The surface covered by the antibody is a run of neighbouring strands and one loop. Arg11, Asp19, Asp29, Gln33 and Asp34 make one side of it polar and charged, Ile35, Ile56, Leu58 and Leu63 supply greasy patches, and Glu60 and Arg61 jut from the loop. The target is a cold shock protein of the CspA family, small barrels known for binding single-stranded nucleic acids.

Target: MERNFIAEEIRKGDITQIDFENGQGIIIDENGQDIHFQLGDVDDQITLNSKITFEIELHERGLMAVNVKLEREEVKV

The binder is an antibody Fv, with its heavy chain called HC and its light chain LC, each numbered sequentially from its first residue.

Starting design, HC then LC: VH: EVQLQQSGAEIVRSGASVKLSCAASGFNYHYELLHWVKQRPEQGLEWIGWIVLGERMMAYAPKFQGKATMTADTSSNTAYLQLSRLTSEDTAVYFCNGPLNPFFGPETIYWGQGTTLTVSS VL: DVLMTQTPLSLPVSLGDQASISCRSSQSLLDSYGNTSLEWYLQKPGQSPKLLIYKVSNRASGVPDRFSGSGSGTDFTLKISRVEAEDLGVYYCFQILGDRGTFGGGTKLEIK

Predicted structure:
Amino acid sequence: MERNFIAEEIRKGDITQIDFENGQGIIIDENGQDIHFQLGDVDDQITLNSKITFEIELHERGLMAVNVKLEREEVKV
Amino acid sequence: EVQLQQSGAEIVRSGASVKLSCAASGFNYHYELLHWVKQRPEQGLEWIGWIVLGERMMAYAPKFQGKATMTADTSSNTAYLQLSRLTSEDTAVYFCNGPLNPFFGPETIYWGQGTTLTVSS
Amino acid sequence: DVLMTQTPLSLPVSLGDQASISCRSSQSLLDSYGNTSLEWYLQKPGQSPKLLIYKVSNRASGVPDRFSGSGSGTDFTLKISRVEAEDLGVYYCFQILGDRGTFGGGTKLEIK
Repeated sequence: MERNFIAEEIRKGDITQIDFENGQGIIIDENGQDIHFQLGDVDDQITLNSKITFEIELHERGLMAVNVKLEREEVKV
Repeated sequence: EVQLQQSGAEIVRSGASVKLSCAASGFNYHYELLHWVKQRPEQGLEWIGWIVLGERMMAYAPKFQGKATMTADTSSNTAYLQLSRLTSEDTAVYFCNGPLNPFFGPETIYWGQGTTLTVSS
Repeated sequence: DVLMTQTPLSLPVSLGDQASISCRSSQSLLDSYGNTSLEWYLQKPGQSPKLLIYKVSNRASGVPDRFSGSGSGTDFTLKISRVEAEDLGVYYCFQILGDRGTFGGGTKLEIK
């Protein structure tokens, strides 16, 4: 399935809401802005306050977060 | 409460440009589409385009490319529609609408009150 | 571009009648996610348009259940089971397939 528009920039955020009944959730990004995502698109085990990365995709009335993944740990310096 | 407040009526000479505004309150439009719609006197609705206020993303109807320019000021949560080289065909009411309603609640789309533009010779 | 053809242009009714408005698209509105973003709006005189139906058949917030939408592919219908005075005005369909939208030409619902 080809996606209509995906910005390739990887973004970071925290999960602030999960609706397991309807299979959706909300991420707050690094600028304090809310974006929605679908649980069915997430391979990782996530919970509230999980630190995640995501990309954006154009949908009918707004941008949604896609490719939502747990943020990987940085290598110690 | 979500509101879209549009700028006041304009009378502008043919050949000039005008910049209309749509200020949003009660909701942050960073990831949401805001649409512009034209309605000529006693005519139907025409879609102009959409802009995402917080991103460099927009689309125009082919009829309005070169005529309309959409911009945004994210600090004031305001969208702008600039119309260039005005003619009598641009005399219309211009609406903004958006955002999509929240995922967890009843769905609706908020509309501004409309801005009347009159292009004089 | 997707063209939207709306019929009839004018629909005279008596209060209490059923009304049916058709909207046809020049190509299928089914997107690659399996969604169909077809909306219906009512505009009353001197007012901004108001969303009635989204995604073909879902009623927007506050819309009475006498309004129903149906259809698929290229053919869509808005029905009003019992027309009331507050239902009079101009109805528009709207599509947004991919990144560009198109309104239908409008249908004026008016008293006979």

Every structure and every ranking described here was computed; none was measured. Each variant was compared with the parent sequence, meaning the best-ranked design up to that point.

The first variant carried HC p.Leu33Pro, LC p.Asp31Asn and LC p.Tyr33Asn. In CDR-H1, Leu33 lay against Leu58 and Arg61 of the target. In CDR-L1, Asp31 had no steady contact, while Tyr33 touched Met1, Arg3 and Glu57 and hydrogen-bonded to Glu57. The variant ranked worse in predicted binding, so the parent stayed. Pro33 kept Arg61 and met Gly62 but lost Leu58; Asn31 hydrogen-bonded to Glu60, and Asn33 only grazed His59. A small polar side chain probably could not replace the broad contact of LC Tyr33.

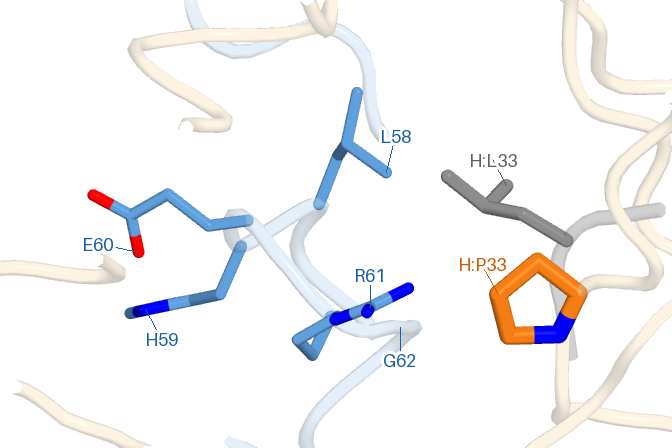
HC p.Leu33Pro, with the old side chain in gray, the new one in orange and target residues Leu58, Glu60, Arg61 and their neighbours in blue. In every panel, a dashed line is a polar contact in that particular model; the text goes by what most predictions agree on, which may be fewer bonds.

Next came HC p.Tyr31Glu, HC p.Leu33His and LC p.Tyr33Met. HC Tyr31, also in CDR-H1, hydrogen-bonded to Arg11 and Asp29, lay over Asp29, Gln33, Asp34, Ile35 and Leu63, and shared a backbone hydrogen bond with Leu63. The other two positions had the contacts already described. This variant scored far below the parent sequence in the model, and was dropped. None of the new side chains was placed reliably, so contacts cannot explain the fall; an acid near Asp29 and Asp34 may have been repelled.

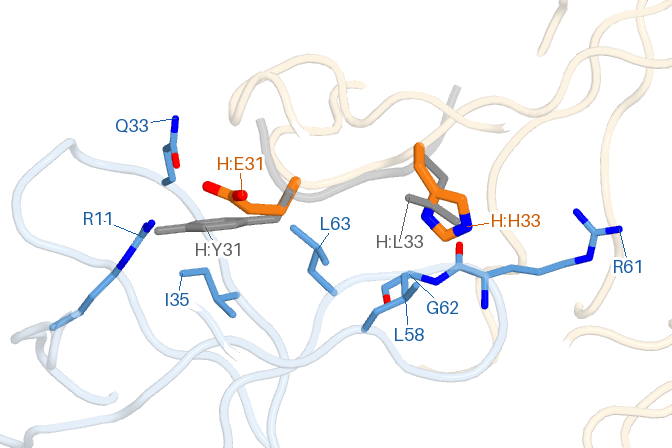
HC p.Tyr31Glu and HC p.Leu33His beside target residues Arg11, Gln33, Leu58, Arg61 and Leu63.

Another variant combined HC p.Asn28Gln, HC p.Tyr31Gly and LC p.Ser37Gln. Asn28 had hydrogen-bonded to Gln33, Tyr31 had its wide set of contacts, and Ser37 in CDR-L1 had rested on Glu60. Its predicted rank was lower than the parent's, which was retained. Again the new residues had no dependable placement. Glycine has no side chain with which to cover the surface Tyr31 had covered, a plausible part of the loss.

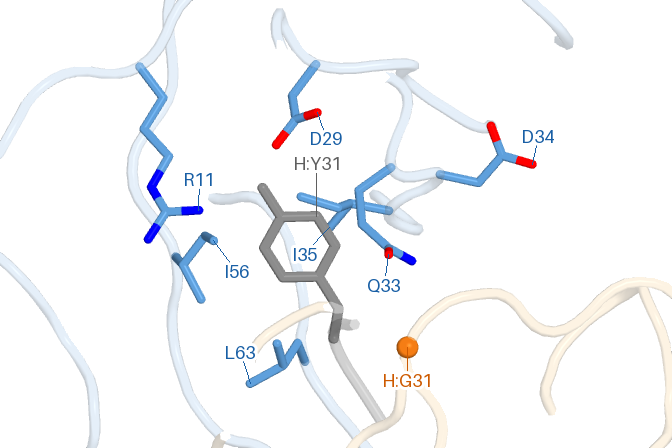
HC p.Tyr31Gly near target residues Arg11, Asp29, Gln33, Asp34 and Leu63.

Then HC p.Glu32Gln was paired with LC p.Tyr33Arg. HC Glu32 made only slight contact with Arg61 and Gly62; LC Tyr33 still touched Met1, Arg3 and Glu57. The pair ranked better in the computation and became the new parent sequence. Gln32 behaved much as Glu32 had. Arg33 formed a salt bridge with Glu60, hydrogen-bonded to Asn4 and lay against His59, while LC Ser32 gained hydrogen bonds to Glu2 and Asn4. A positive charge beside acidic Glu60 is a likely contributor, though the two replacements were not separated.

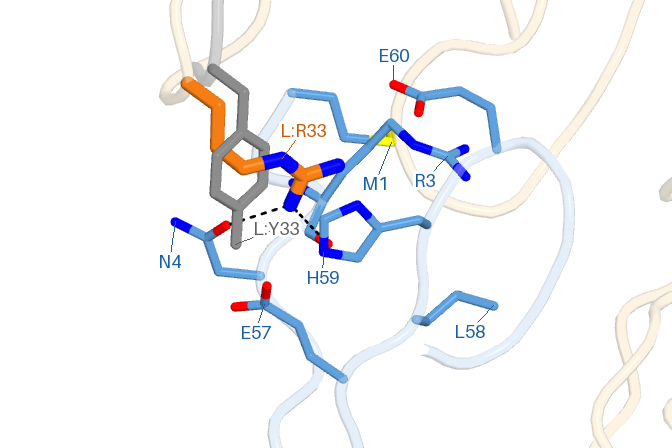
LC p.Tyr33Arg among target residues Arg3, Asn4, Glu57, His59 and Glu60.

On that parent, HC p.Tyr31Gly returned, now with LC p.Leu97Lys. Tyr31 had the same contacts as at the start, and Leu97 in CDR-L3 touched Met1. Predicted binding ranked far worse, leaving the parent unchanged. Gly31 kept only its backbone hydrogen bond with Leu63, and Lys97 found no steady partner. The missing aromatic side chain probably mattered, but the loss of greasy Leu97 could have added to it.

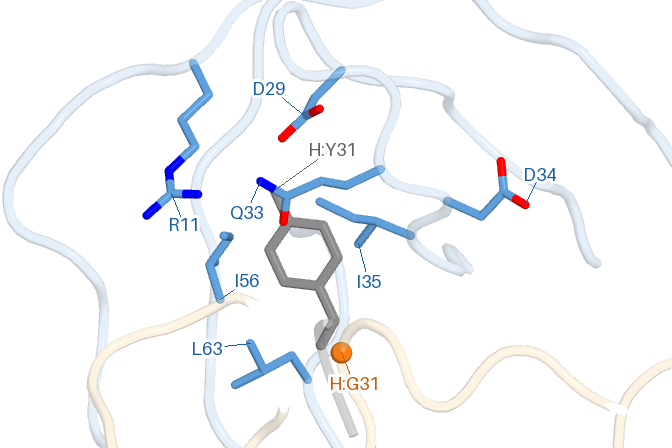
HC p.Tyr31Gly on the updated parent, with target residues Arg11, Asp29, Gln33, Ile35 and Leu63.

The following variant held HC p.Leu33Val, HC p.Pro99Leu and HC p.Phe103Ile. Leu33 touched Leu58, Arg61 and Gly62; in CDR-H3, Pro99 touched Arg61 and Phe103 touched Gln24 and His36. It scored above the parent in the model and took its place. Val33 met Gly62 and Leu63, and Leu99 stayed on Arg61. Ile103 reached Gln17, Asp19, Gln24, Gly25 and Ile26, with a backbone hydrogen bond to Gln24. HC Tyr31 lost its bonds to Arg11 and Leu63, yet LC Phe94 now covered Arg61. The compact, greasy Ile103 may have fitted this patch better, but credit remains shared.

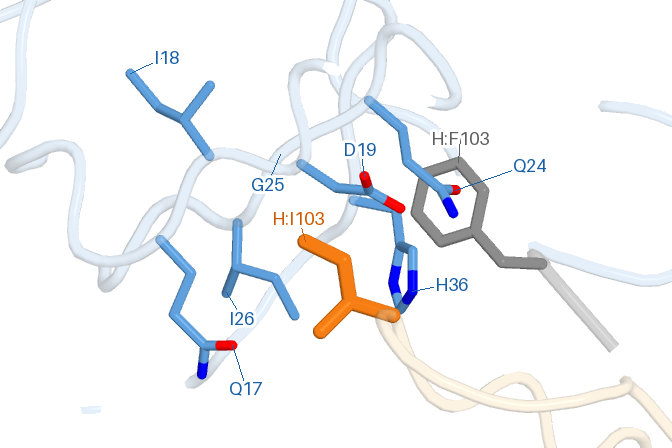
HC p.Phe103Ile near target residues Gln17, Asp19, Gln24, Ile26 and His36, with the old binder laid onto the new pose.

HC p.Tyr31Leu, LC p.Phe94Gln and LC p.Leu97Trp were tried together. Tyr31 now hydrogen-bonded to Asp29 while covering Asp29, Gln33, Asp34, Ile35 and Leu63; Phe94 lay on Arg61 and Leu97 on Glu2. The result ranked far worse by prediction, and the parent was kept. Leu31 made no steady contact, although Gln94 hydrogen-bonded to Arg61 and Trp97 touched Glu2 and Arg3. Leucine lacks both the ring and the hydroxyl of tyrosine, which probably hurt.

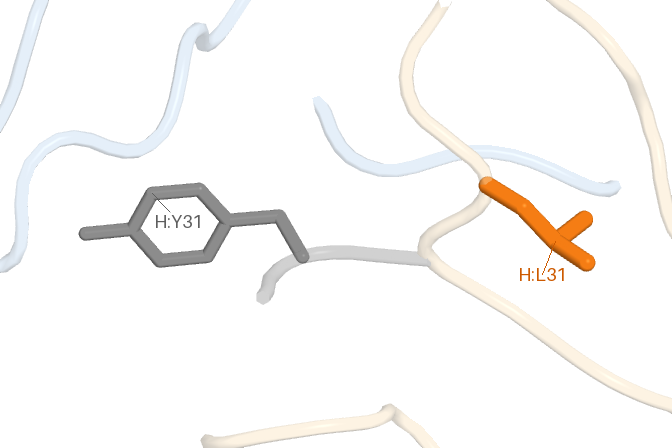
HC p.Tyr31Leu, with the old binder laid onto the new pose and no target residue close enough to be drawn.

HC p.His30Asp, LC p.Asp31Asn and LC p.Arg100Leu followed. His30 touched Gln33 and bonded to it through its backbone. LC Asp31 sat near the like-charged Glu2 and Glu60, and Arg100 near the like-charged Arg3. Modelled binding ranked lower than the parent's, so nothing was carried forward. Asp30 hydrogen-bonded to the backbone of Asp34 but brought its negative charge close to that residue's own, a likely penalty. Asn31 bonded to Glu60 and Leu100 rested on Arg3, evidently without making up the difference.

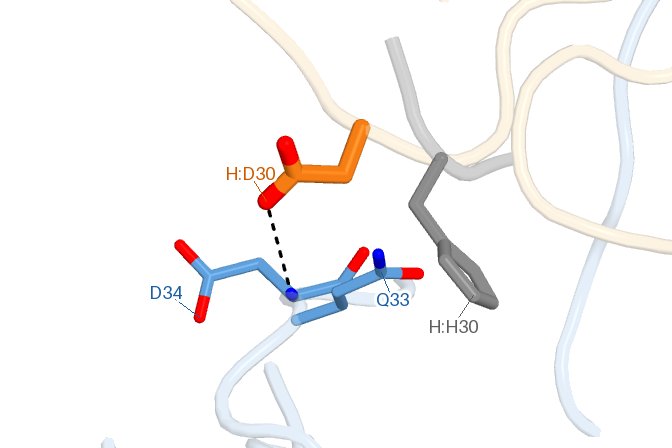
HC p.His30Asp beside target residues Gln33 and Asp34, with the old binder laid onto the new pose.

In the light chain alone, LC p.Gln27Tyr, LC p.Glu39Asp and LC p.Ile96Leu were combined. Gln27 hydrogen-bonded to the backbone of Met1, Glu39 formed a salt bridge with Arg61, and Ile96 covered Glu60 and Arg61. The variant scored below its parent in the computation and was set aside. Tyr27 touched nothing steadily, Leu96 moved to Leu58 and Arg61, and the whole pose shifted. Asp39 lost the salt bridge and sat near Glu60; its shorter side chain may have been the problem.

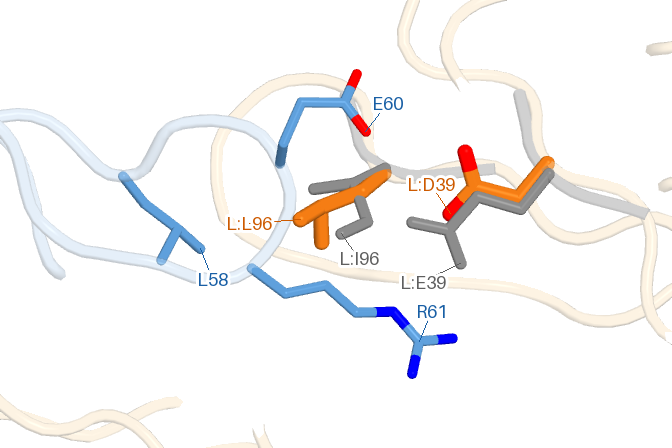
LC p.Ile96Leu and LC p.Glu39Asp near target residues Leu58, Glu60 and Arg61, with the old binder laid onto the new pose.

HC p.Phe104Tyr, LC p.Thr36Ser and LC p.Phe94Leu came next. Phe104 in CDR-H3 touched Asp19, Thr36 touched nothing steadily, and Phe94 covered Arg61. Predicted rank was worse, and the parent held. Tyr104 and Ser36 had no steady contact, and Leu94 only skimmed Arg61. Losing the aromatic ring over Arg61 is one plausible cause.

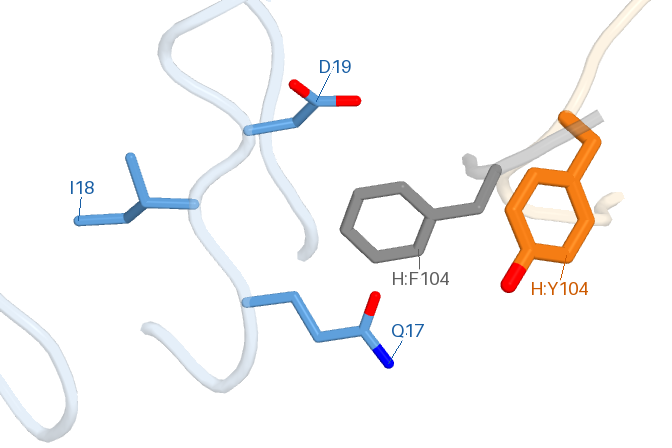
HC p.Phe104Tyr near target residues Gln17, Ile18 and Asp19.

A further variant had HC p.Tyr31Arg, HC p.Ile109Asp and LC p.Phe94Leu. Tyr31 had its usual contacts, while Ile109 and Phe94 both lay on Arg61. It ranked lower in the model, so the parent remained. Arg31 formed a salt bridge with Asp29, hydrogen-bonded to the backbone of Asp34 and touched Leu63, but it also crowded Arg11, where like charges would repel. Asp109 made no steady contact and Leu94 again only skimmed Arg61.

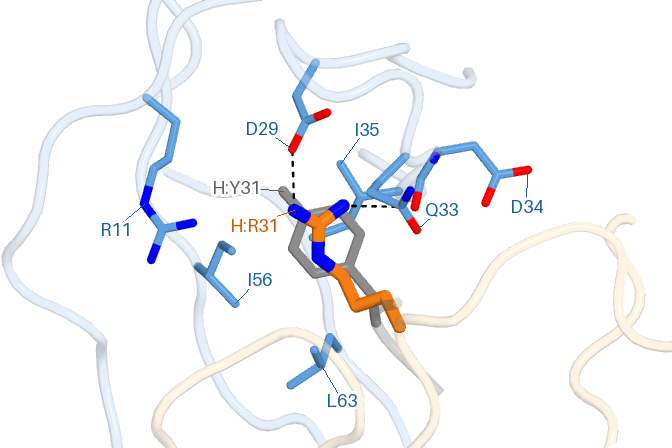
HC p.Tyr31Arg among target residues Arg11, Asp29, Gln33, Asp34 and Leu63.

HC p.Tyr31Met, HC p.Asn101Ser and LC p.Phe94Ile were then introduced. Asn101 in CDR-H3 had a backbone hydrogen bond to His36; Tyr31 and Phe94 were as before. Computed binding ranked far worse, and the parent was kept. Met31 and Ile94 had no steady contact, although Ser101 still hydrogen-bonded to His36. Swapping two aromatic side chains for aliphatic ones probably cost contact at both ends of the interface.

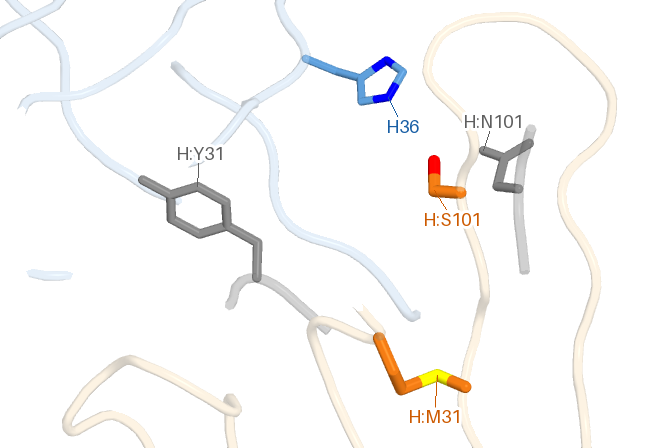
HC p.Tyr31Met and HC p.Asn101Ser, with target residue His36 and the old binder laid onto the new pose.

HC p.Val33Leu, HC p.Ile103Phe and LC p.Arg33Tyr put three starting residues back. Val33 had touched Gly62 and Leu63, Ile103 had its broad patch from Gln17 to Ile26, and Arg33 lay on His59. This variant ranked worse in the prediction and was not adopted. Leu33 regained Leu58 and Arg61, and Tyr33 bonded to Glu57, but Phe103 reached only Ile26 and His36. That narrower contact may explain part of the drop.

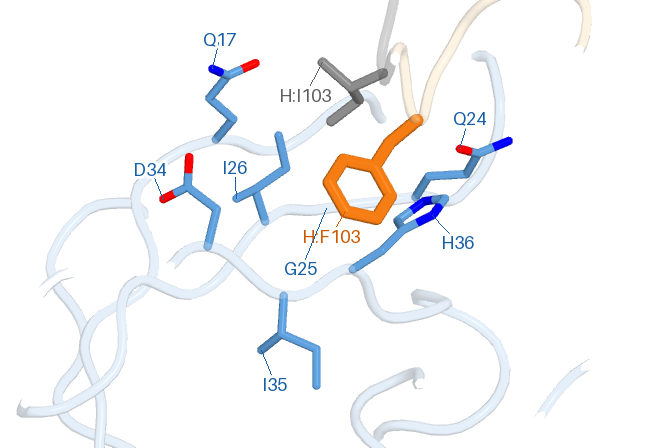
HC p.Ile103Phe near target residues Gln17, Gln24, Gly25, Ile26 and His36.

HC p.Ile103Leu was joined by LC p.Ser37Tyr and LC p.Gly98Asn. Ile103 had the same broad patch, Ser37 rested on Glu60, and Gly98 brushed Glu2, Arg3, Asn4 and Leu58. The model scored it below the parent, which stood. Leu103 kept only Gln24 and Ile26, Tyr37 stayed on Glu60, and Asn98 brushed Glu60. Leucine branches differently from isoleucine, so shape may have counted here.

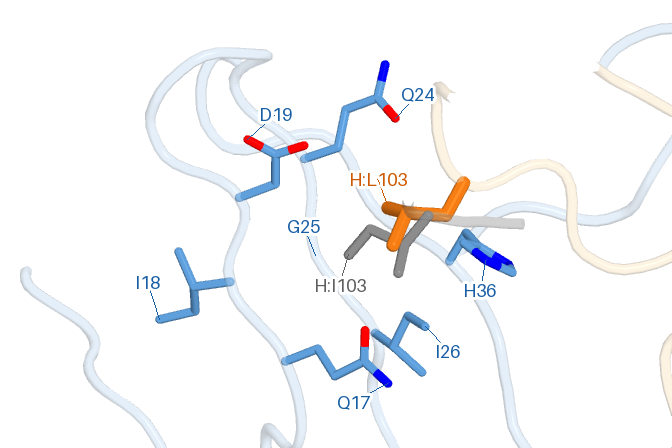
HC p.Ile103Leu near target residues Gln17, Asp19, Gln24, Ile26 and His36.

HC p.Met58Leu, HC p.Leu100Tyr and LC p.Asp31Asn formed another variant. Met58 in CDR-H2 and Leu100 in CDR-H3 had no steady contact; LC Asp31 touched Glu2 and sat near both Glu2 and Glu60. It ranked better by prediction and became the parent sequence. Leu58 and Tyr100 still touched nothing steadily, while Asn31 hydrogen-bonded to Glu60. Removing a negative charge from an acidic corner may have helped, though the same replacement had also appeared in variants that ranked worse, alongside other changes.

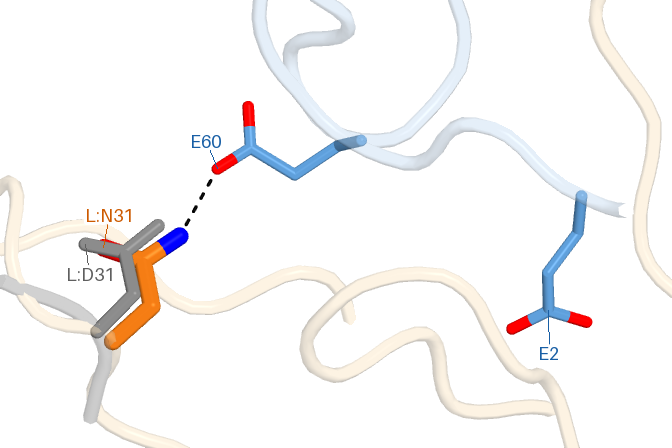
LC p.Asp31Asn beside target residues Glu2 and Glu60.

That design was the best overall, and it ranked far better than the starting one in the model, with moderate confidence in its predicted interface.

Final design, HC then LC: VH: EVQLQQSGAEIVRSGASVKLSCAASGFNYHYQVLHWVKQRPEQGLEWIGWIVLGERMLAYAPKFQGKATMTADTSSNTAYLQLSRLTSEDTAVYFCNGLYNPIFGPETIYWGQGTTLTVSS VL: DVLMTQTPLSLPVSLGDQASISCRSSQSLLNSRGNTSLEWYLQKPGQSPKLLIYKVSNRASGVPDRFSGSGSGTDFTLKISRVEAEDLGVYYCFQILGDRGTFGGGTKLEIK

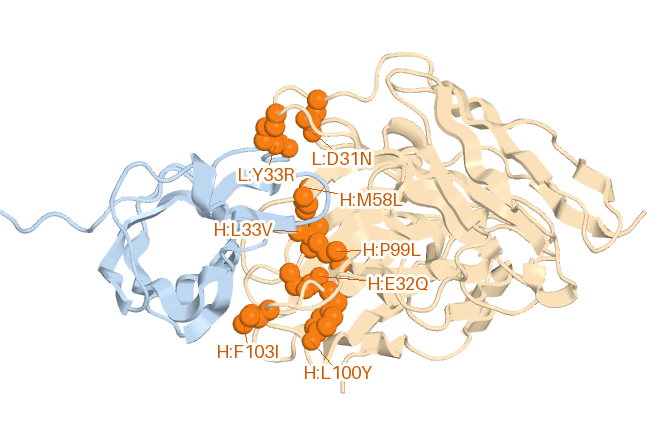
The whole final complex, with the target in pale blue, the binder in pale orange and the side chains that differ from the start as orange spheres.

For this target, the predictions favored an aromatic, hydrogen-bonding side chain at HC 31, over Asp29, Gln33, Asp34, Ile35 and Leu63. Every variant that replaced Tyr31 ranked worse, whether with glycine, an acid, arginine or an aliphatic residue, though always with companion changes. At HC 103, isoleucine was favored over phenylalanine and leucine for the patch around Gln17 and Ile26. HC 33 seemed to suit a small greasy residue such as valine.

Around Glu60, the light chain appeared to want positive or neutral polar groups: arginine at 33 and, less certainly, asparagine at 31. Arg61 was best served by Glu39 and by aromatic Phe94, whose replacements all appeared in lower-ranked variants. What the predictions advised against was a new acid near Asp34 or Glu60, a shortened Glu39, and any trade of Tyr31 for a side chain without its ring. Since nearly all replacements were tested in groups, these are leanings rather than rules.